# Designing a nanobody against a molybdopterin synthase sulfur carrier

The target is the sulfur carrier subunit of molybdopterin synthase from Bacillales. The site spans several strands, neighboring loops, part of a helix and the C-terminal tail.

Target sequence: MIKVLFFAHLKDAVGNEKVSVEETGWTVAELKNKMATDYGLEELNTVMTAVNEEFADDETVLSDGDTVAFIPPVSGG

Starting nanobody: QVQLVESGGGLVQAGGSLRLSCAASGYTESVKFMGWFRQAPGKEREGVAAMSLSKGSTLYADSVKGRFTISRDKGKNTVYLQMDSLKPEDTATYYCAAISYKKDESIGIQWGQGTQVTVSS

Numbering runs sequentially along each chain, without an antibody numbering scheme. All structures and effects on binding are computed, not measured. Each mutant is compared with its parent, the best design so far, and changes are always in the binder.

## K32Q

Q: What does K32Q do in CDR1?

A: Predicted binding is weaker. K32 forms a salt bridge with target E53, which neutral glutamine cannot do. The mutant has no reliable pose, so the lost charge is an inferred cause.

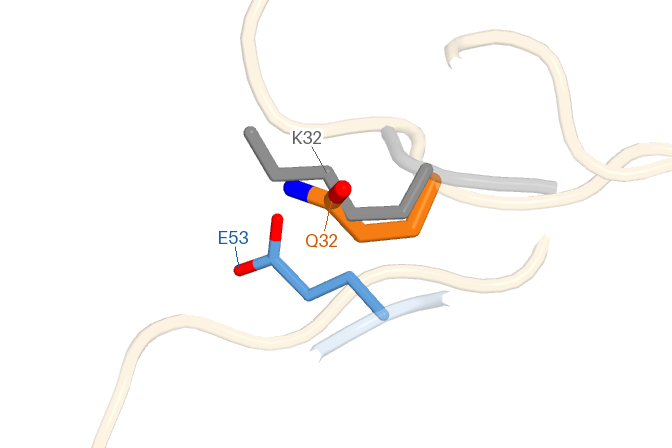
K32Q near target E53, with the old side chain gray, the new one orange and target residues blue. The close-ups each come from a single predicted structure, whose polar contacts are dashed; only those that persist from model to model count as bonds in the text.

## F33E, I99W and Y101F

Q: How does F33E in CDR1 combine with I99W and Y101F in CDR3?

A: Predicted affinity falls sharply. In the parent, F33 lies against target A50, E53, E54 and F55, I99 against I71, and Y101 against E53. Glutamate may be repelled by the acidic pair, but the pose is uncertain and no change is isolated.

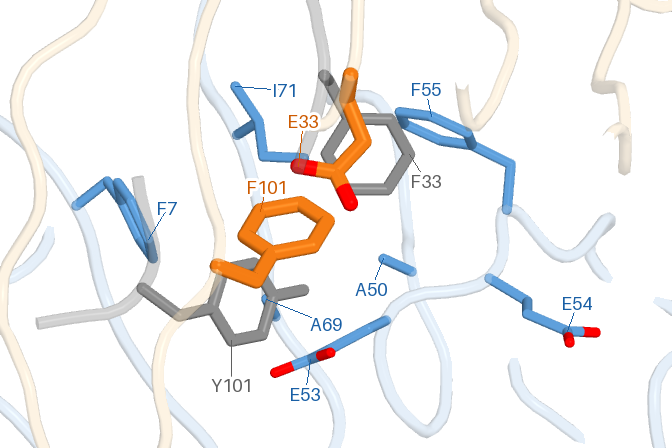
Y101F and F33E with target F7, A50, E53, E54, F55, A69 and I71.

## T58R

Q: Does T58R in CDR2 matter?

A: Predicted affinity is essentially unchanged. Threonine and arginine both merely graze target F55.

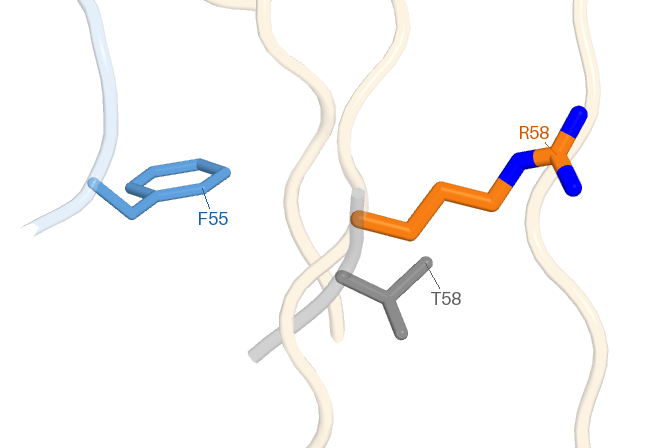
T58R beside target F55.

## S54T, I107P and I109Q

Q: What follows from S54T in CDR2 with I107P and I109Q in CDR3?

A: Predicted binding stays about level. T54 gains hydrogen bonds to target E53. P107 keeps target F7, trading L5 and A69 for E17 and a backbone hydrogen bond to K11. Q109 loosens from target F7, and binder E105 loses its salt bridges. Gains and losses may cancel.

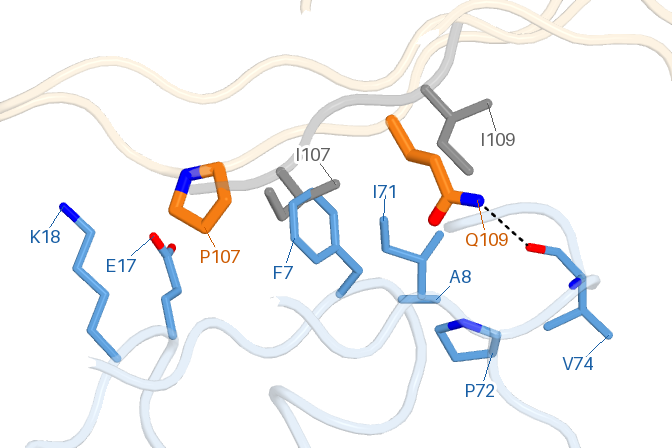
I107P and I109Q with target F7, A8, E17, K18, I71, P72 and V74.

## Y101F

Q: What does Y101F do alone?

A: It has little effect on predicted affinity. The ring still meets target E53 and adds A69 and I71, so the hydroxyl seems dispensable.

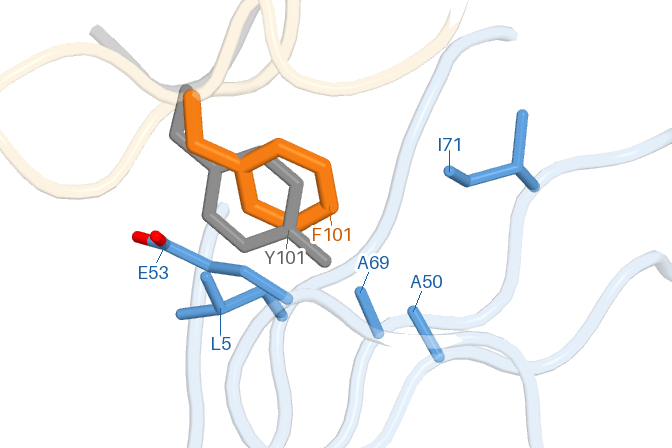
Y101F among target L5, A50, E53, A69 and I71.

## Y101K

Q: How does Y101K compare?

A: It is predicted to impair binding. Lysine leaves target E53 for L5, and binder F37 loses target P73. A flexible, charged chain probably fills this largely nonpolar surface less well than a ring.

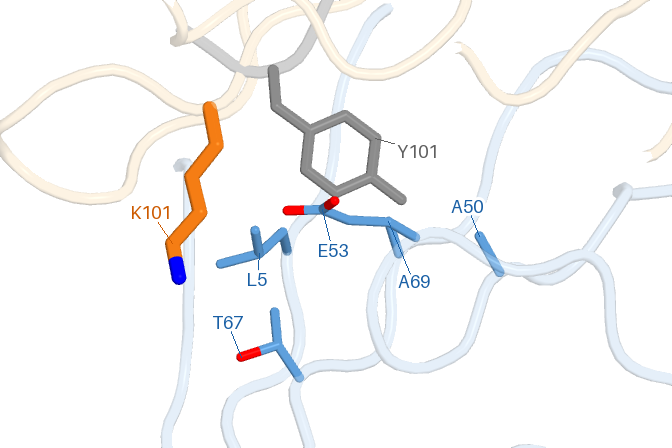
Y101K with target L5, A50, E53, T67 and A69.

## F33S

Q: What happens with F33S alone?

A: The mutant is a poorer predicted binder and has no dependable pose. Serine is presumably too small to replace the ring's packing across target A50, E53, E54 and F55.

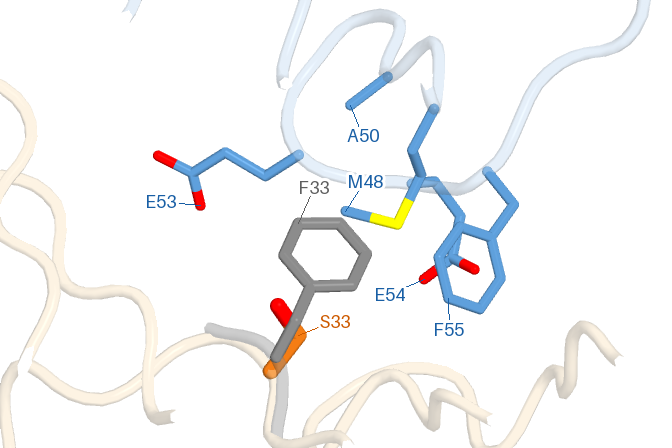
F33S overlaid on the parent's pose, with target M48, A50, E53, E54 and F55.

## L59W

Q: What is the effect of L59W in CDR2?

A: It is expected to enhance affinity, and this mutant becomes the parent. Like leucine, tryptophan rests on target M48 and F55, but its broad ring probably covers them better. Among other shifts, binder G47 and S57 gain hydrogen bonds to the target backbone at P73 and F55, while S57 loses its bond to E54.

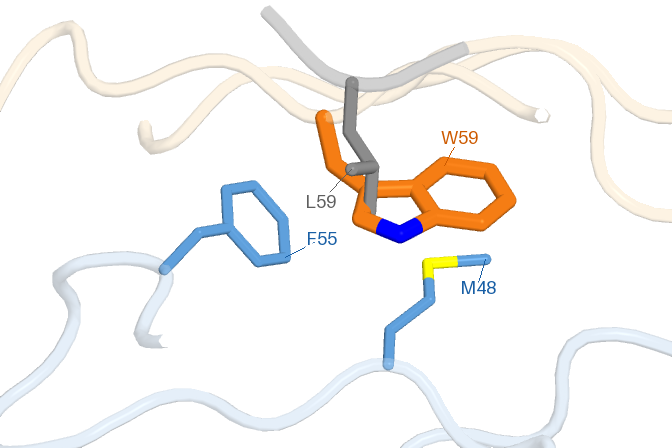
L59W against target M48 and F55.

## I99L

Q: How does I99L fare in CDR3?

A: Predicted affinity holds steady. Leucine keeps target I71 and adds F7, while binder Y101 loses target E53 and A69. Either aliphatic shape appears to fit.

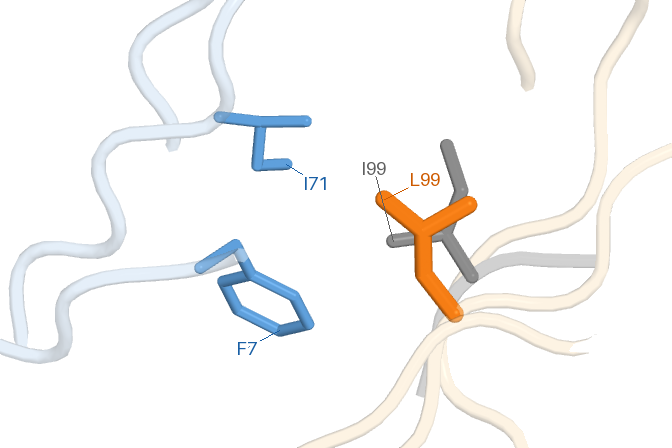
I99L with target F7 and I71.

## S52T

Q: What does S52T do in CDR2?

A: Predicted affinity falls. Serine hydrogen-bonds to the backbone of target E53, whereas threonine bonds to E54 and presses on E54 and F55. Neighboring hydrogen bonds rearrange, suggesting that the extra methyl disturbs a close fit.

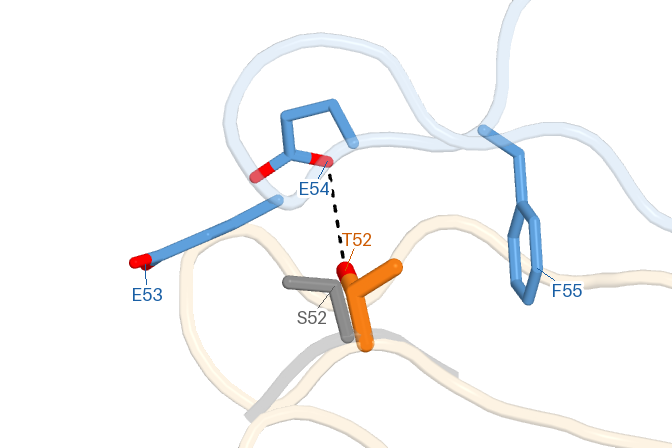
S52T beside target E53, E54 and F55.

## I107N

Q: What comes of I107N in CDR3?

A: Predicted binding is stronger, and the change carries forward. Isoleucine contacts target L5, F6 and F7, pairing backbones with F6. Asparagine keeps F7 and hydrogen-bonds to the target backbone at F6 and E17, while its own backbone bonds to K11 and E17. Its amide seems well matched to these exposed polar groups.

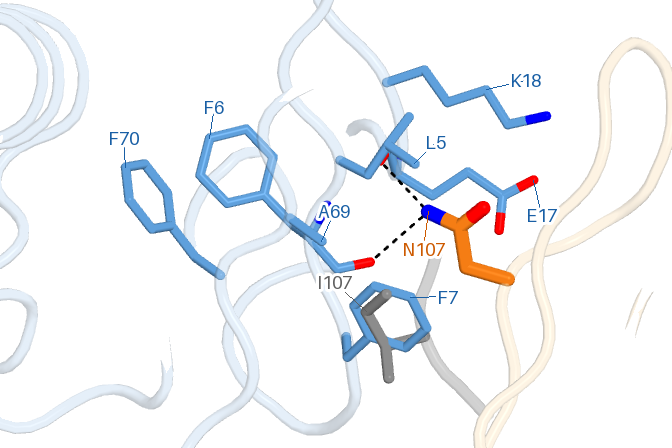
I107N with target L5, F6, F7, E17, K18, A69 and F70.

## Y101R

Q: How does the new parent respond to Y101R?

A: The change is expected to reduce affinity. Tyrosine now lies on target L5 and F7. Arginine keeps L5, loses F7 and brings positive charge near target K3. As with lysine, a cation seems a poor substitute for the ring.

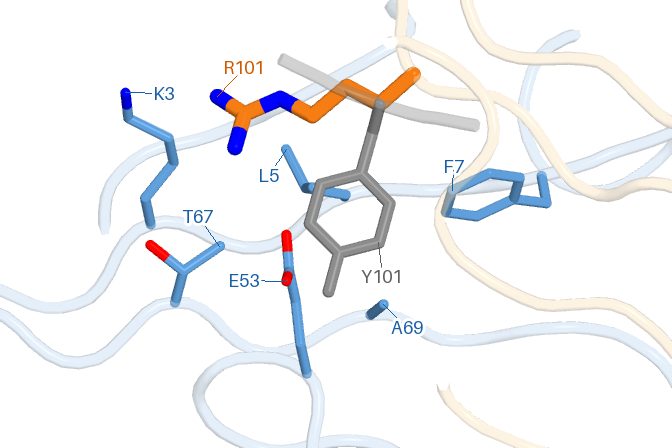
Y101R with target K3, L5, F7, E53, T67 and A69.

## F33Y, S54I and N107D

Q: What do F33Y, S54I and N107D do together?

A: Predicted binding is much weaker. Y33 retains phenylalanine's contacts, but I54 cannot keep serine's hydrogen bond to target E53, and D107 loses asparagine's entire network. Aspartate lacks the amide donor and may be repelled by target E17, though the blame cannot be apportioned.

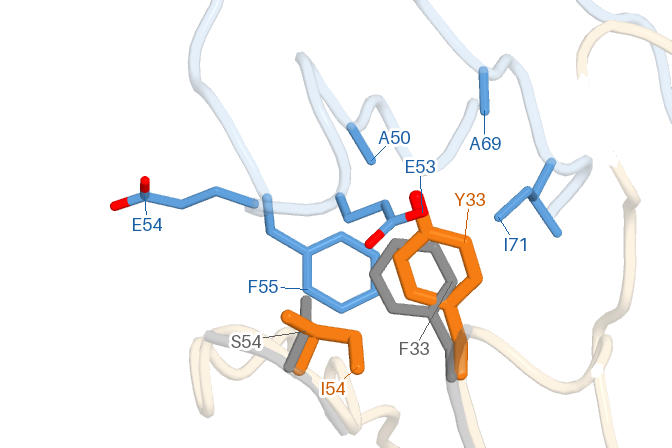
F33Y and S54I with target A50, E53, E54, F55, A69 and I71.

## S52W

Q: What is the result of S52W?

A: It is predicted to impair binding severely. Tryptophan spreads over target A50, E53, E54, F55, A69 and I71, but serine's hydrogen bond disappears. Binder K32 loses its salt bridge, and F33 loses target A50 and E53. The bulk apparently displaces more useful contacts.

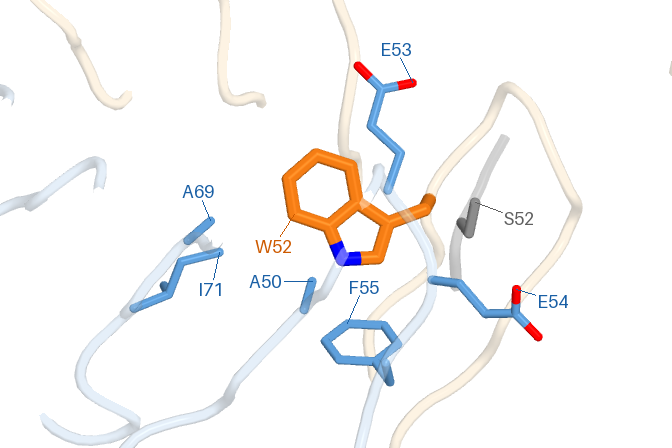
S52W among target A50, E53, E54, F55, A69 and I71.

## T58I

Q: Does T58I make a difference?

A: Predicted binding scarcely moves. Isoleucine, like threonine and arginine, only brushes target F55.

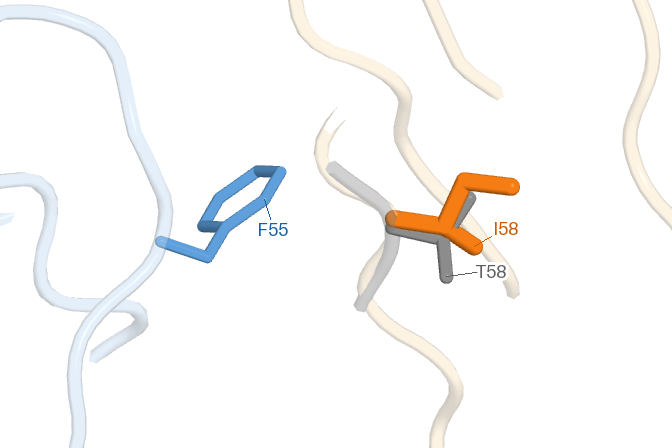
T58I beside target F55.

## V31I, K103E and G108E

Q: How does V31I in CDR1 fare with K103E and G108E in CDR3?

A: Predicted affinity rises, and all three changes enter the parent. Position 31 has no stable contact, and 103 only skims target K18, before and after. Where glycine grazed target F7, E108 forms a salt bridge with K11. That bridge is a plausible cause, but no mutant isolates it.

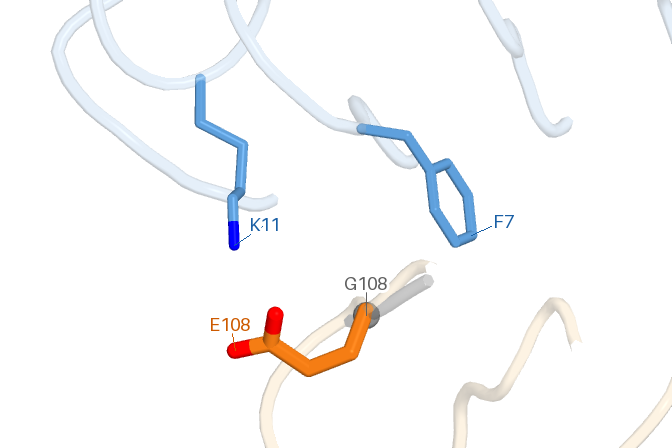
G108E with target F7 and K11.

## F33G, S100R and Y101K

Q: What happens when F33G joins S100R and Y101K?

A: The mutant is a far poorer predicted binder, with no trustworthy pose. It removes the rings that cover target A50, E53 and F55 (position 33) and L5 and F7 (position 101), echoing earlier single changes. S100 hardly touches target F7, and arginine's role is unknown.

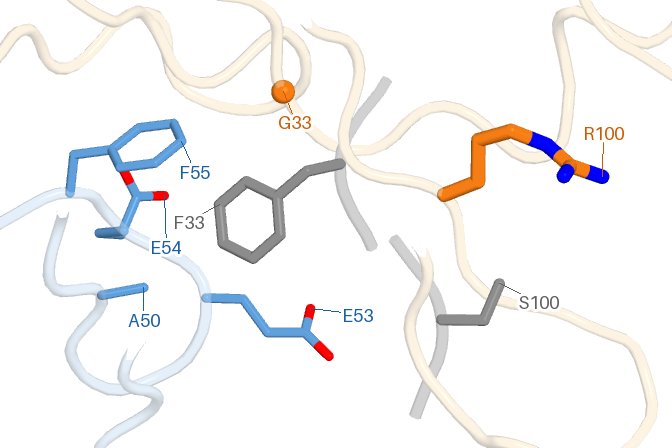
F33G and S100R with target A50, E53, E54 and F55.

## K32G, T58N and I99D

Q: What do K32G, T58N and I99D bring?

A: Together they are expected to reduce affinity greatly. G32 gives up the bridge to target E53, and N58 remains peripheral. D99 loses target I71 and sets a charge against F7, while binder E108 loses its bridge to target K11. Several of these losses may contribute.

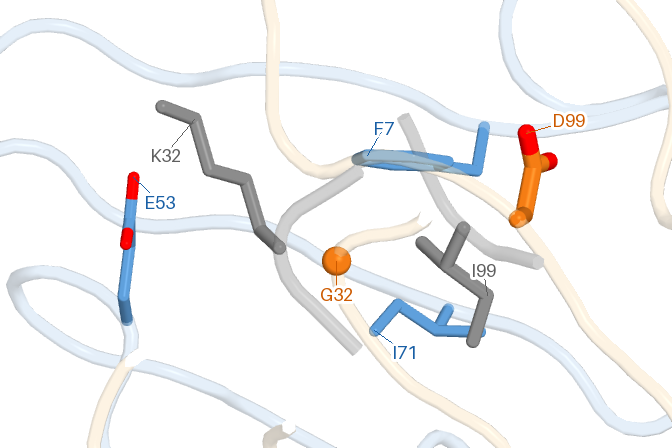
I99D and K32G with target F7, E53 and I71.

## K32S, F33V and S57Y

Q: How do K32S and F33V combine with S57Y in CDR2?

A: Predicted affinity falls steeply. S32 cannot form the bridge to target E53, and V33 keeps only F55. Y57 lies on target E53 and E54 but loses serine's bond to the F55 backbone. Framework R45 and G47 also lose backbone bonds to the target's tail. The individual effects are unresolved.

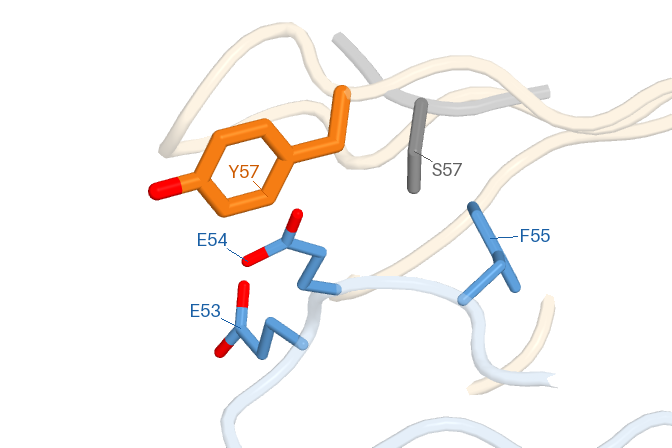
S57Y near target E53, E54 and F55.

## What this target wants

The best design carries V31I, L59W, K103E, I107N and G108E. It is a far better predicted binder than the start, and its interface is modelled with confidence.

Final nanobody: QVQLVESGGGLVQAGGSLRLSCAASGYTESIKFMGWFRQAPGKEREGVAAMSLSKGSTWYADSVKGRFTISRDKGKNTVYLQMDSLKPEDTATYYCAAISYKEDESNEIQWGQGTQVTVSS

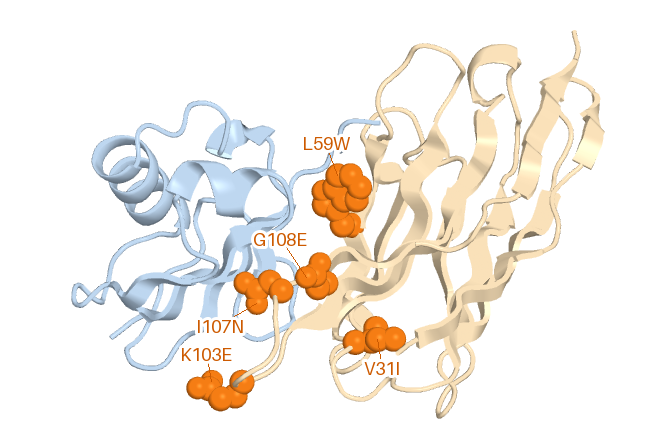
The final complex, with the target pale blue, the binder pale orange and side chains that differ from the start as orange spheres.

Around target E53 and F55, the predictions favor a positive charge at binder position 32, an aromatic ring at 33 and a small serine at 52. They also favor tryptophan at 59, covering target M48, F55 and P73. Binder S54 and S57 add hydrogen bonds, while framework Q39, R45 and G47 hold the backbone of the target's tail.

Around target F7, the predictions favor an aliphatic residue at binder position 99, a ring at 101 and asparagine at 107 to meet the target backbone. Glutamate at 108, opposite target K11, appears useful, although it is tested only in combination. Position 58 tolerates varied side chains.

The predictions argue against removing the charge at 32, shrinking 33, enlarging 52 or placing a cation at 101. Aspartate at 99 or 107 is also suspect, on evidence from combined changes only.